Client: The target is the PknH-like extracellular domain-containing protein from Mycobacterium.

Target sequence: MASEPGDNNDHWVNQAVVSFPSAAKASSFVETTAGKWKNCAGKTVTVTNKSKTYRWTFAQVVGSPPRITMLETQEGAEGWECQRAMSVANNVIVDINSCGYHITDQGGALVDKIHKETKY

Starting binder: LFSVKFVFIFNWRRHTVKVTAEYDPDDGRFKATLSIGPGSSSSDEKKHEKKDDDGNEVEVEPDGNRIRVKFRLKDPNDDDDDNVLILEYDDLL

A model of the two together, with the target as the first chain:
């Protein structure tokens, strides 16, 4: 995942919905993802695009399947953060990455809203 | 091989908006994405629609400060039931 700040008022949001062939497969994906996020918790990871290198520090995973969130802070970017949020309902996963300055729980709120408004 | 893919890119409320849909035949997964990023100056307030050969549809509907994307996934075994995936972004939140 790579998100870049444009200017001080920028906000970048990626919202994805994934429909799986079964609820069991969707639930298994969130369980696996929670494990992967927990392996990154508390670490700083270097991400390199073709022309730029970025360092991201991961916070702790909040919650547990079926609904997890995690904050990532970009090193040296004056407080640019991304909140990842993932939640499964039935066979559908909502996967949000909400980035900007002063991130609180925008990603979690979006996940909840999308599940509430999507018919399965 | 991917059999279904929709891509829309346009400006809305000073954002660059990208809408995509992908199908993974190996896993039987359908993925729909809405990306909202920084843009420059113009706003497209028009509804956008596209339909593939299998009857799957994507509908992008700006409405003031909100933009809604609906994906209708046709089930060939159930003509009376469409699976609907909705993504929505409110620019005031």

Consultant: Every structure and outcome here is a prediction, with no measured affinity behind it.

Client: The first step is binder Arg29 to Gln. What happens?

Consultant: Arg29 lies on a binder strand against the target's Val18 and Phe20. Predicted binding is about the same. Gln keeps those contacts, suggesting the positive charge is dispensable. The starting design remains the reference, the best so far and the basis for the next step.

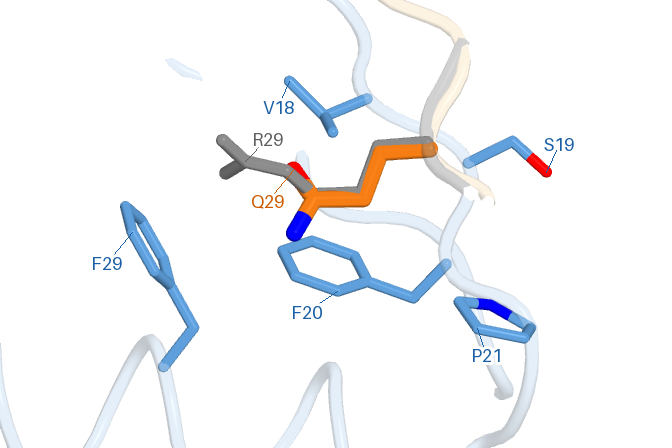
Arg29 to Gln near target Val18, Phe20 and Pro21, with the old side chain gray, the new one orange and target residues blue. These views use one predicted model apiece and draw its polar contacts as dashes; the text counts only contacts that most of the models share.

Client: What about Arg68 to Gln?

Consultant: This strand residue has no lasting contact with the target. The modelled interaction hardly changes, probably because Gln makes none either. Arg68 stays.

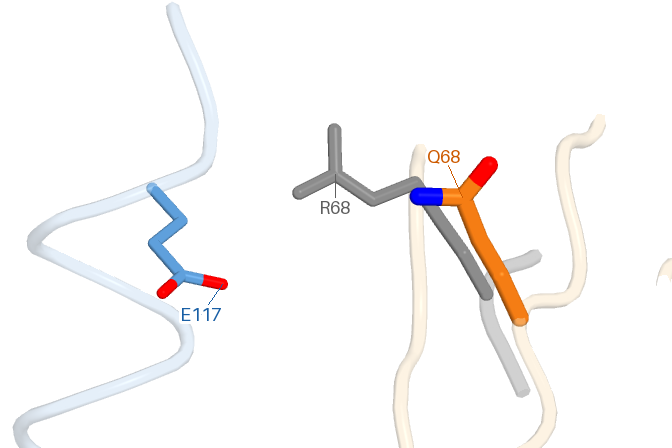
Arg68 to Gln, with target Glu117.

Client: And Arg29 to Ile?

Consultant: Here again the arginine starts against target Val18 and Phe20. The replacement is predicted to strengthen binding and enters the reference. Ile touches only Phe20. Since Gln brought no gain, removing the charge seems insufficient; a branched hydrocarbon likely suits both the strand and the aromatic ring.

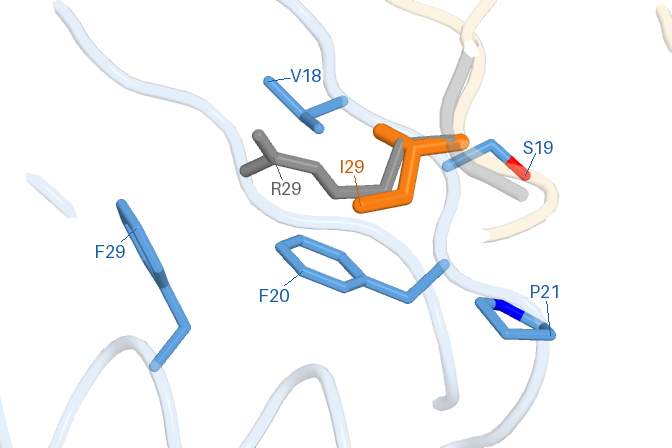
Arg29 to Ile near target Val18, Phe20 and Pro21.

Client: How does Arg14 to Gly fare?

Consultant: Arg14, in a binder loop, just grazes target Asn9. Predicted binding holds level. Gly loses that contact, which apparently matters little, and the reference is unchanged.

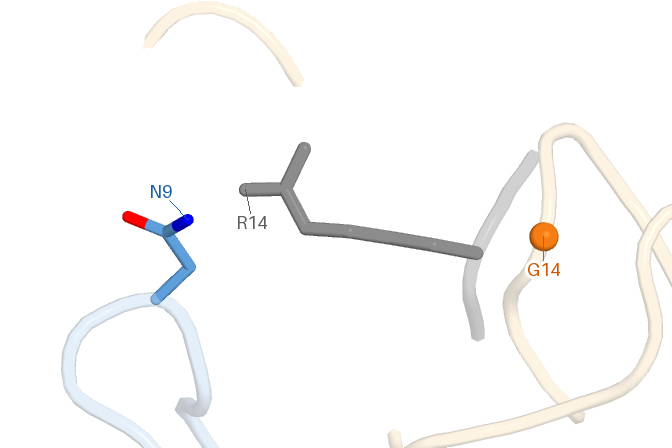
Arg14 to Gly, with target Asn9.

Client: Suppose we pair Pro38 to Lys with Arg66 to Glu.

Consultant: Pro38 brushes target His11 and Trp12, while Arg66 sits near the similarly charged target Lys113. The modelled interaction stays much the same, so neither is kept. Lys38 forms a salt bridge with target Asp10, and Glu66 has no steady partner. Exposed charge pairs may gain little over contact with water.

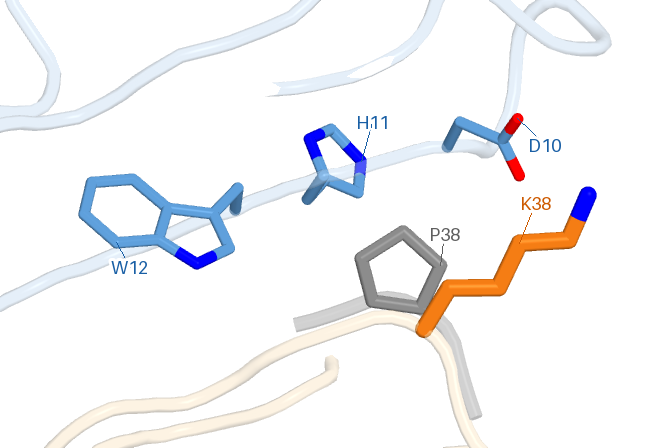
Pro38 to Lys near target Asp10, His11 and Trp12.

Client: What of Lys31 to Arg with Glu88 to Gln?

Consultant: Lys31 rests on target Val18. Glu88 makes a backbone hydrogen bond to target Gln15 and a salt bridge to Lys113, but also lies near the negative Glu117. Predicted binding barely moves, and the reference stands. Arg31 still covers Val18, Gln88 keeps the backbone bond and hydrogen-bonds to Glu117, and binder Asp90 takes over the salt bridge. These look like even trades.

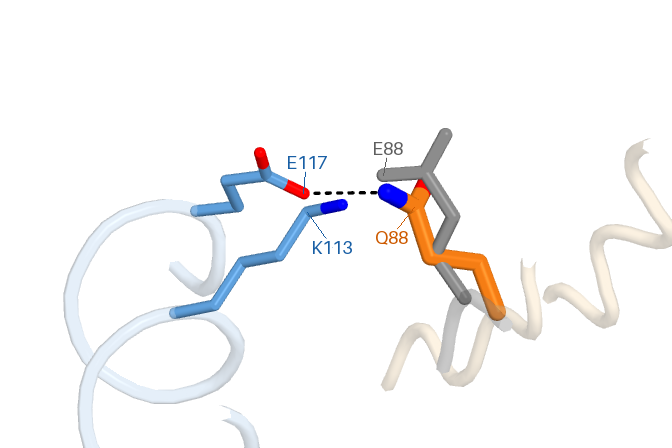
Glu88 to Gln, with target Lys113 and Glu117.

Client: Next is Ala32 to Pro with Arg66 to Met.

Consultant: Ala32 pairs backbone to backbone with target Val17, and Arg66 is near Lys113. The combination is predicted to destabilize the complex greatly and is dropped. Pro32 retains a backbone bond and presses against Val17, while Met66 makes no steady contact. Proline lacks an amide hydrogen and fits strands poorly, making it the likelier cause, though this step cannot separate the two.

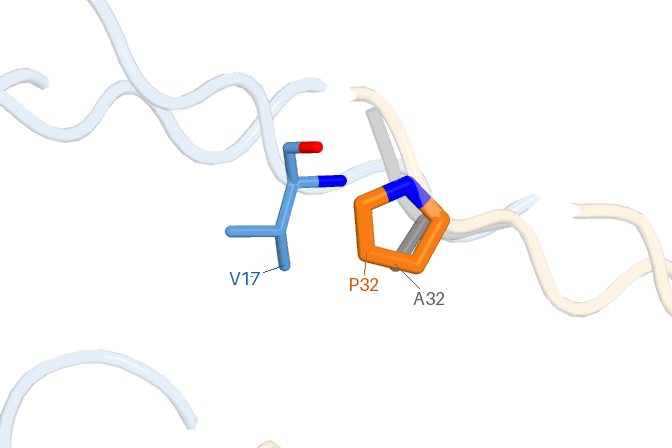
Ala32 to Pro, with target Val17.

Client: And Lys31 to Leu with Glu88 to Asn?

Consultant: Lys31 lies on target Val18, and Glu88 bonds to Gln15 between the charges of Lys113 and Glu117. Predicted binding is far weaker, so both are discarded. The variant has no reliable placement on the target, leaving no contacts to explain the loss or assign it to either replacement.

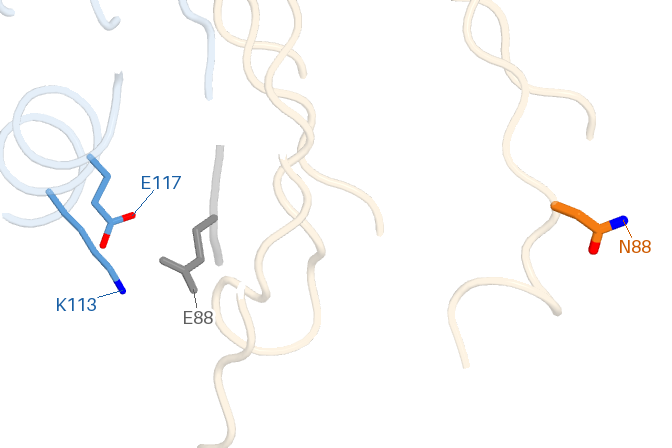
Glu88 to Asn near target Lys113 and Glu117, with the variant laid onto the earlier design's pose.

Client: What happens with Gly28 to Asp and Phe30 to His?

Consultant: Gly28 skims target Ser19, Phe20 and Pro21, and Phe30 pairs with the backbone of Ser19. The modelled interaction gets stronger, and both join the reference. Asp28 rests against Pro21, and His30 preserves the pairing. Binder Leu85 also reaches target Val92, and Arg66 no longer sits close to Lys113. Better seating of this end of the strand may help, but neither replacement can take the credit alone.

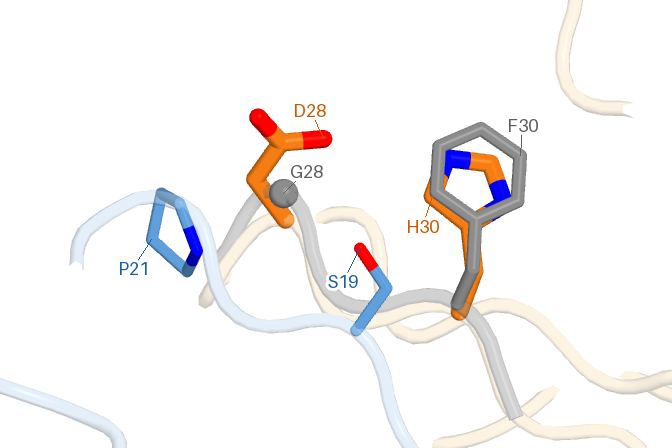
Phe30 to His and Gly28 to Asp, with target Ser19 and Pro21.

Client: How about Leu85 to Phe?

Consultant: Leu85, on another binder strand, touches target Val17 and Val92. Predicted binding is essentially unchanged, so Leu stays. Phe contacts Val17 and Ser19, and binder Asn83 hydrogen-bonds to Ser19. However, binder Leu34 loses its packing on Gln15 and Leu87 its packing on Val17, so gains and losses may cancel.

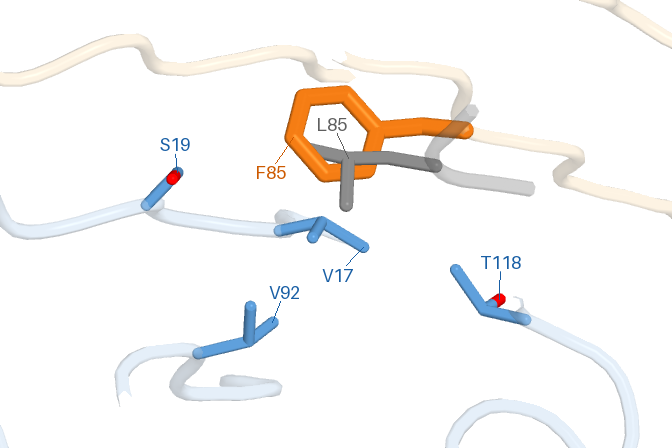
Leu85 to Phe among target Val17, Ser19, Val92 and Thr118.

Client: Consider Asp78 to Arg with Asn83 to Val.

Consultant: Neither loop residue Asp78 nor strand residue Asn83 holds on to the target. The pair is predicted to stabilize the complex and is carried forward. Arg78 hydrogen-bonds to target Ser19 and to the backbone of Ser19 and Phe20, while Val83 lightly touches Ser19. Binder Leu85 lets go of Val92, and Leu87 of Ile114. Arginine's reach and hydrogen-bond donors plausibly outweigh those losses, though Val83 may contribute too.

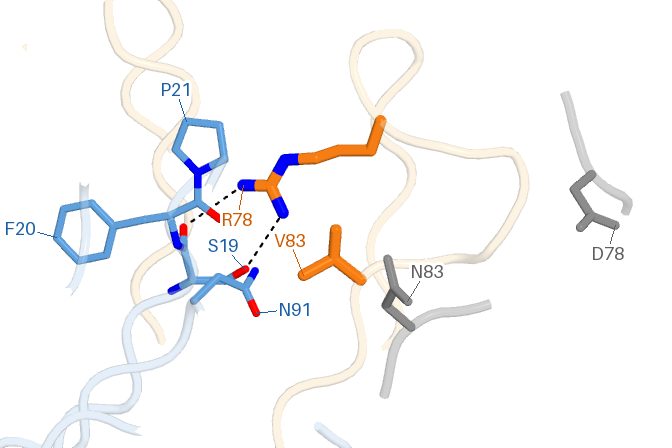
Asp78 to Arg and Asn83 to Val near target Ser19, Phe20, Pro21 and Asn91, with the old binder laid onto the new pose.

Client: What does Leu87 to Phe do?

Consultant: Leu87 sits against target Gln15 and Val17. Predicted binding is weaker, and Leu is retained. Phe adds contact with Ala16, and binder Ile86 gains a backbone hydrogen bond to Thr118, but Glu88 loses its bond to Gln15. The bulkier ring may push its strand out of position.

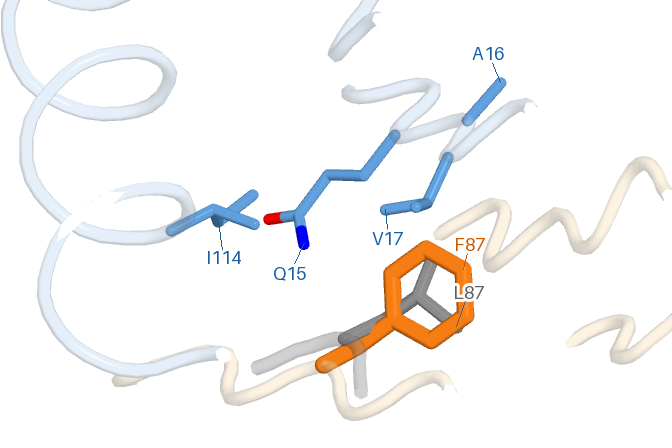
Leu87 to Phe among target Gln15, Ala16, Val17 and Ile114.

Client: And Ile36 to Val with Glu45 to Val?

Consultant: Ile36 pairs with the backbone of target Val13, whereas Glu45 is in a loop without a steady partner. The modelled interaction shows no real shift, and neither is adopted. Val36 keeps the pairing and Val45 stays out of contact, which likely explains it.

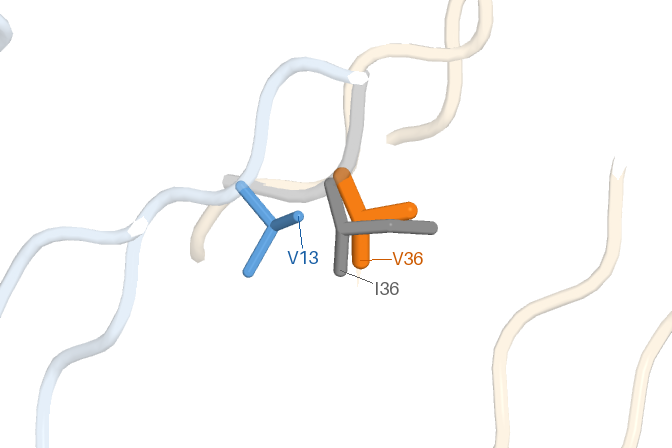
Ile36 to Val, with target Val13.

Client: What about Ile36 to Leu?

Consultant: The contact at stake is the same backbone bond to target Val13. Predicted binding stays level, as does the reference. Leu preserves the bond, and a new salt bridge between binder Arg68 and target Glu117 brings no evident benefit. Position 36 seems to tolerate several aliphatic shapes.

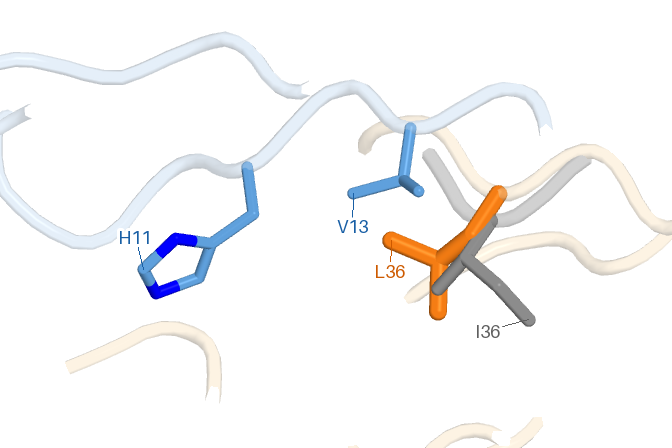
Ile36 to Leu near target His11 and Val13.

Client: How does Leu34 to Tyr turn out?

Consultant: Leu34 both pairs with the backbone of target Gln15 and packs against that residue. The replacement is predicted to weaken binding and is rejected. Tyr makes the same contacts, so they do not explain the result; its larger, more polar ring may simply fit less well.

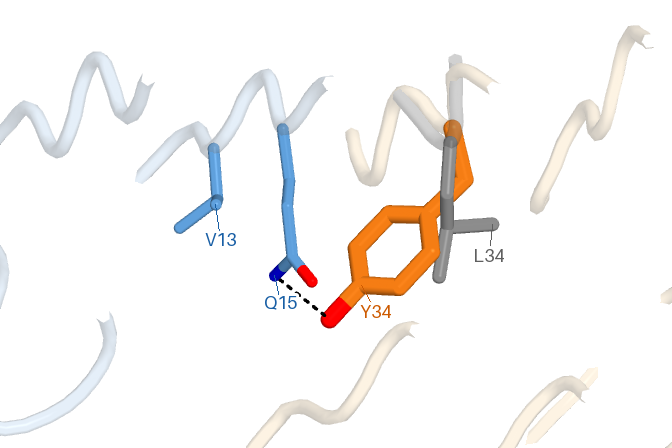
Leu34 to Tyr near target Val13 and Gln15.

Client: What if Arg78 to Asp is combined with Glu88 to Asp?

Consultant: Arg78 hydrogen-bonds to target Ser19 and Phe20, and Glu88 bonds to Gln15 while lying near Glu117. The modelled interaction gets weaker, so the reference keeps both originals. Asp78 loses hold of the target, while Asp88 keeps the backbone bond and the unfavorable neighboring charge. That points toward the lost arginine, although shortening residue 88 could also matter.

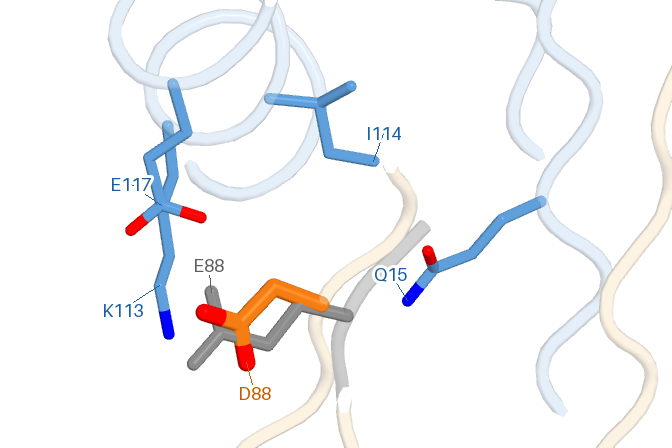
Glu88 to Asp among target Gln15, Lys113, Ile114 and Glu117.

Client: And Ala32 to Ser?

Consultant: Ala32 pairs with target Val17 through its backbone. Predicted binding is weaker, so Ala stays. Ser keeps the pairing and binder Leu87 regains Ile114, but Arg78 loses its bond to the Ser19 backbone. A hydroxyl may be unwelcome beside nonpolar Val17. Together with the proline variant, this suggests a need for a small nonpolar residue with an ordinary backbone.

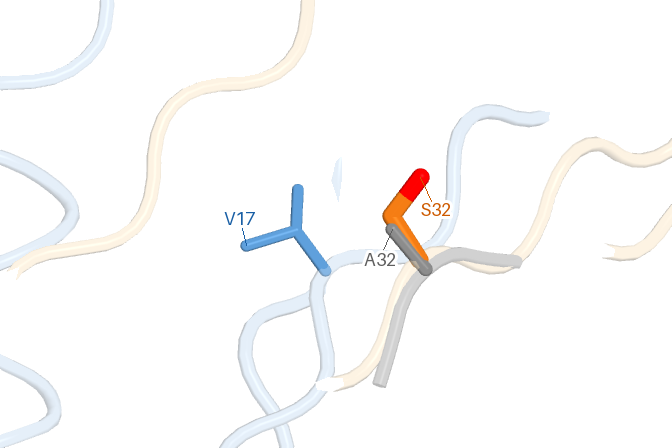
Ala32 to Ser, with target Val17.

Client: What about Leu85 to Phe with Glu88 to Asn?

Consultant: Leu85 now touches only target Val17, and Glu88 bonds to Gln15 near Glu117. Predicted binding is about the same, and neither is kept. Phe85 adds Ser19, Asn88 keeps the backbone bond and hydrogen-bonds to Glu117, and binder Ile86 bonds to Thr118, while Leu87 leaves Gln15. Because Asn88 is tolerated here, Leu31 becomes the stronger suspect in the earlier large loss, though the surrounding sequence differs.

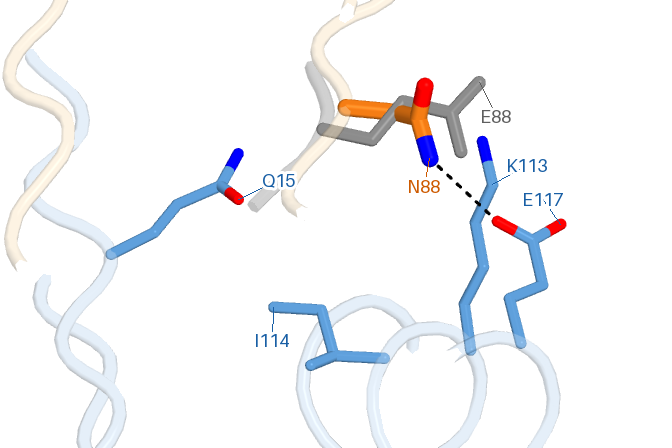
Glu88 to Asn among target Gln15, Lys113, Ile114 and Glu117.

Client: Which design is best overall?

Consultant: It is the reference carrying Gly28 to Asp, Arg29 to Ile, Phe30 to His, Asp78 to Arg and Asn83 to Val. Its predicted binding is far stronger than the starting design's, and its interface is modelled with confidence.

Final binder: LFSVKFVFIFNWRRHTVKVTAEYDPDDDIHKATLSIGPGSSSSDEKKHEKKDDDGNEVEVEPDGNRIRVKFRLKDPNRDDDDVVLILEYDDLL

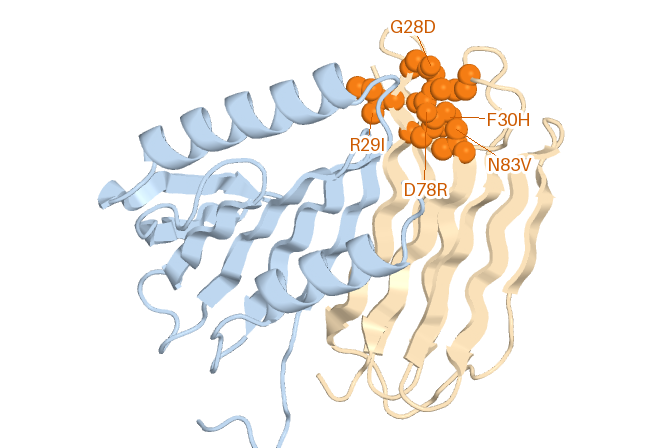
The whole final complex, with the target pale blue, the binder pale orange and side chains that differ from the start as orange spheres.

Client: So what does this target want from a binder?

Consultant: The predictions favor an antiparallel strand pairing, with binder His30, Ala32, Leu34 and Ile36 bonded to the backbone of target Ser19, Val17, Gln15 and Val13. Along it, they favor alanine at 32, leucine at 34 and an aliphatic residue at 36, with Ser35 hydrogen-bonding to target Asn14. Position 31 accepts a long, positive side chain over target Val18.

At one end, the favored arrangement is hydrophobic Ile29 on target Phe20, Asp28 on Pro21 alongside His30, and Arg78 donating hydrogen bonds to Ser19 and Phe20, accompanied by Val83. On the other contacting strand, binder Leu85, Leu87 and Tyr89 cover target Val17, Gln15 and Val13. Position 85 also accepts phenylalanine, and 88 can be glutamate or a neutral amide.

The predictions argue against aromatic rings at 34 or 87 and serine at 32. Less directly, they warn against proline at 32, leucine at 31 and giving up Arg78. New salt bridges around the rim bring no clear predicted gain, so the priority is to preserve the strand pairing and the close fit beside it.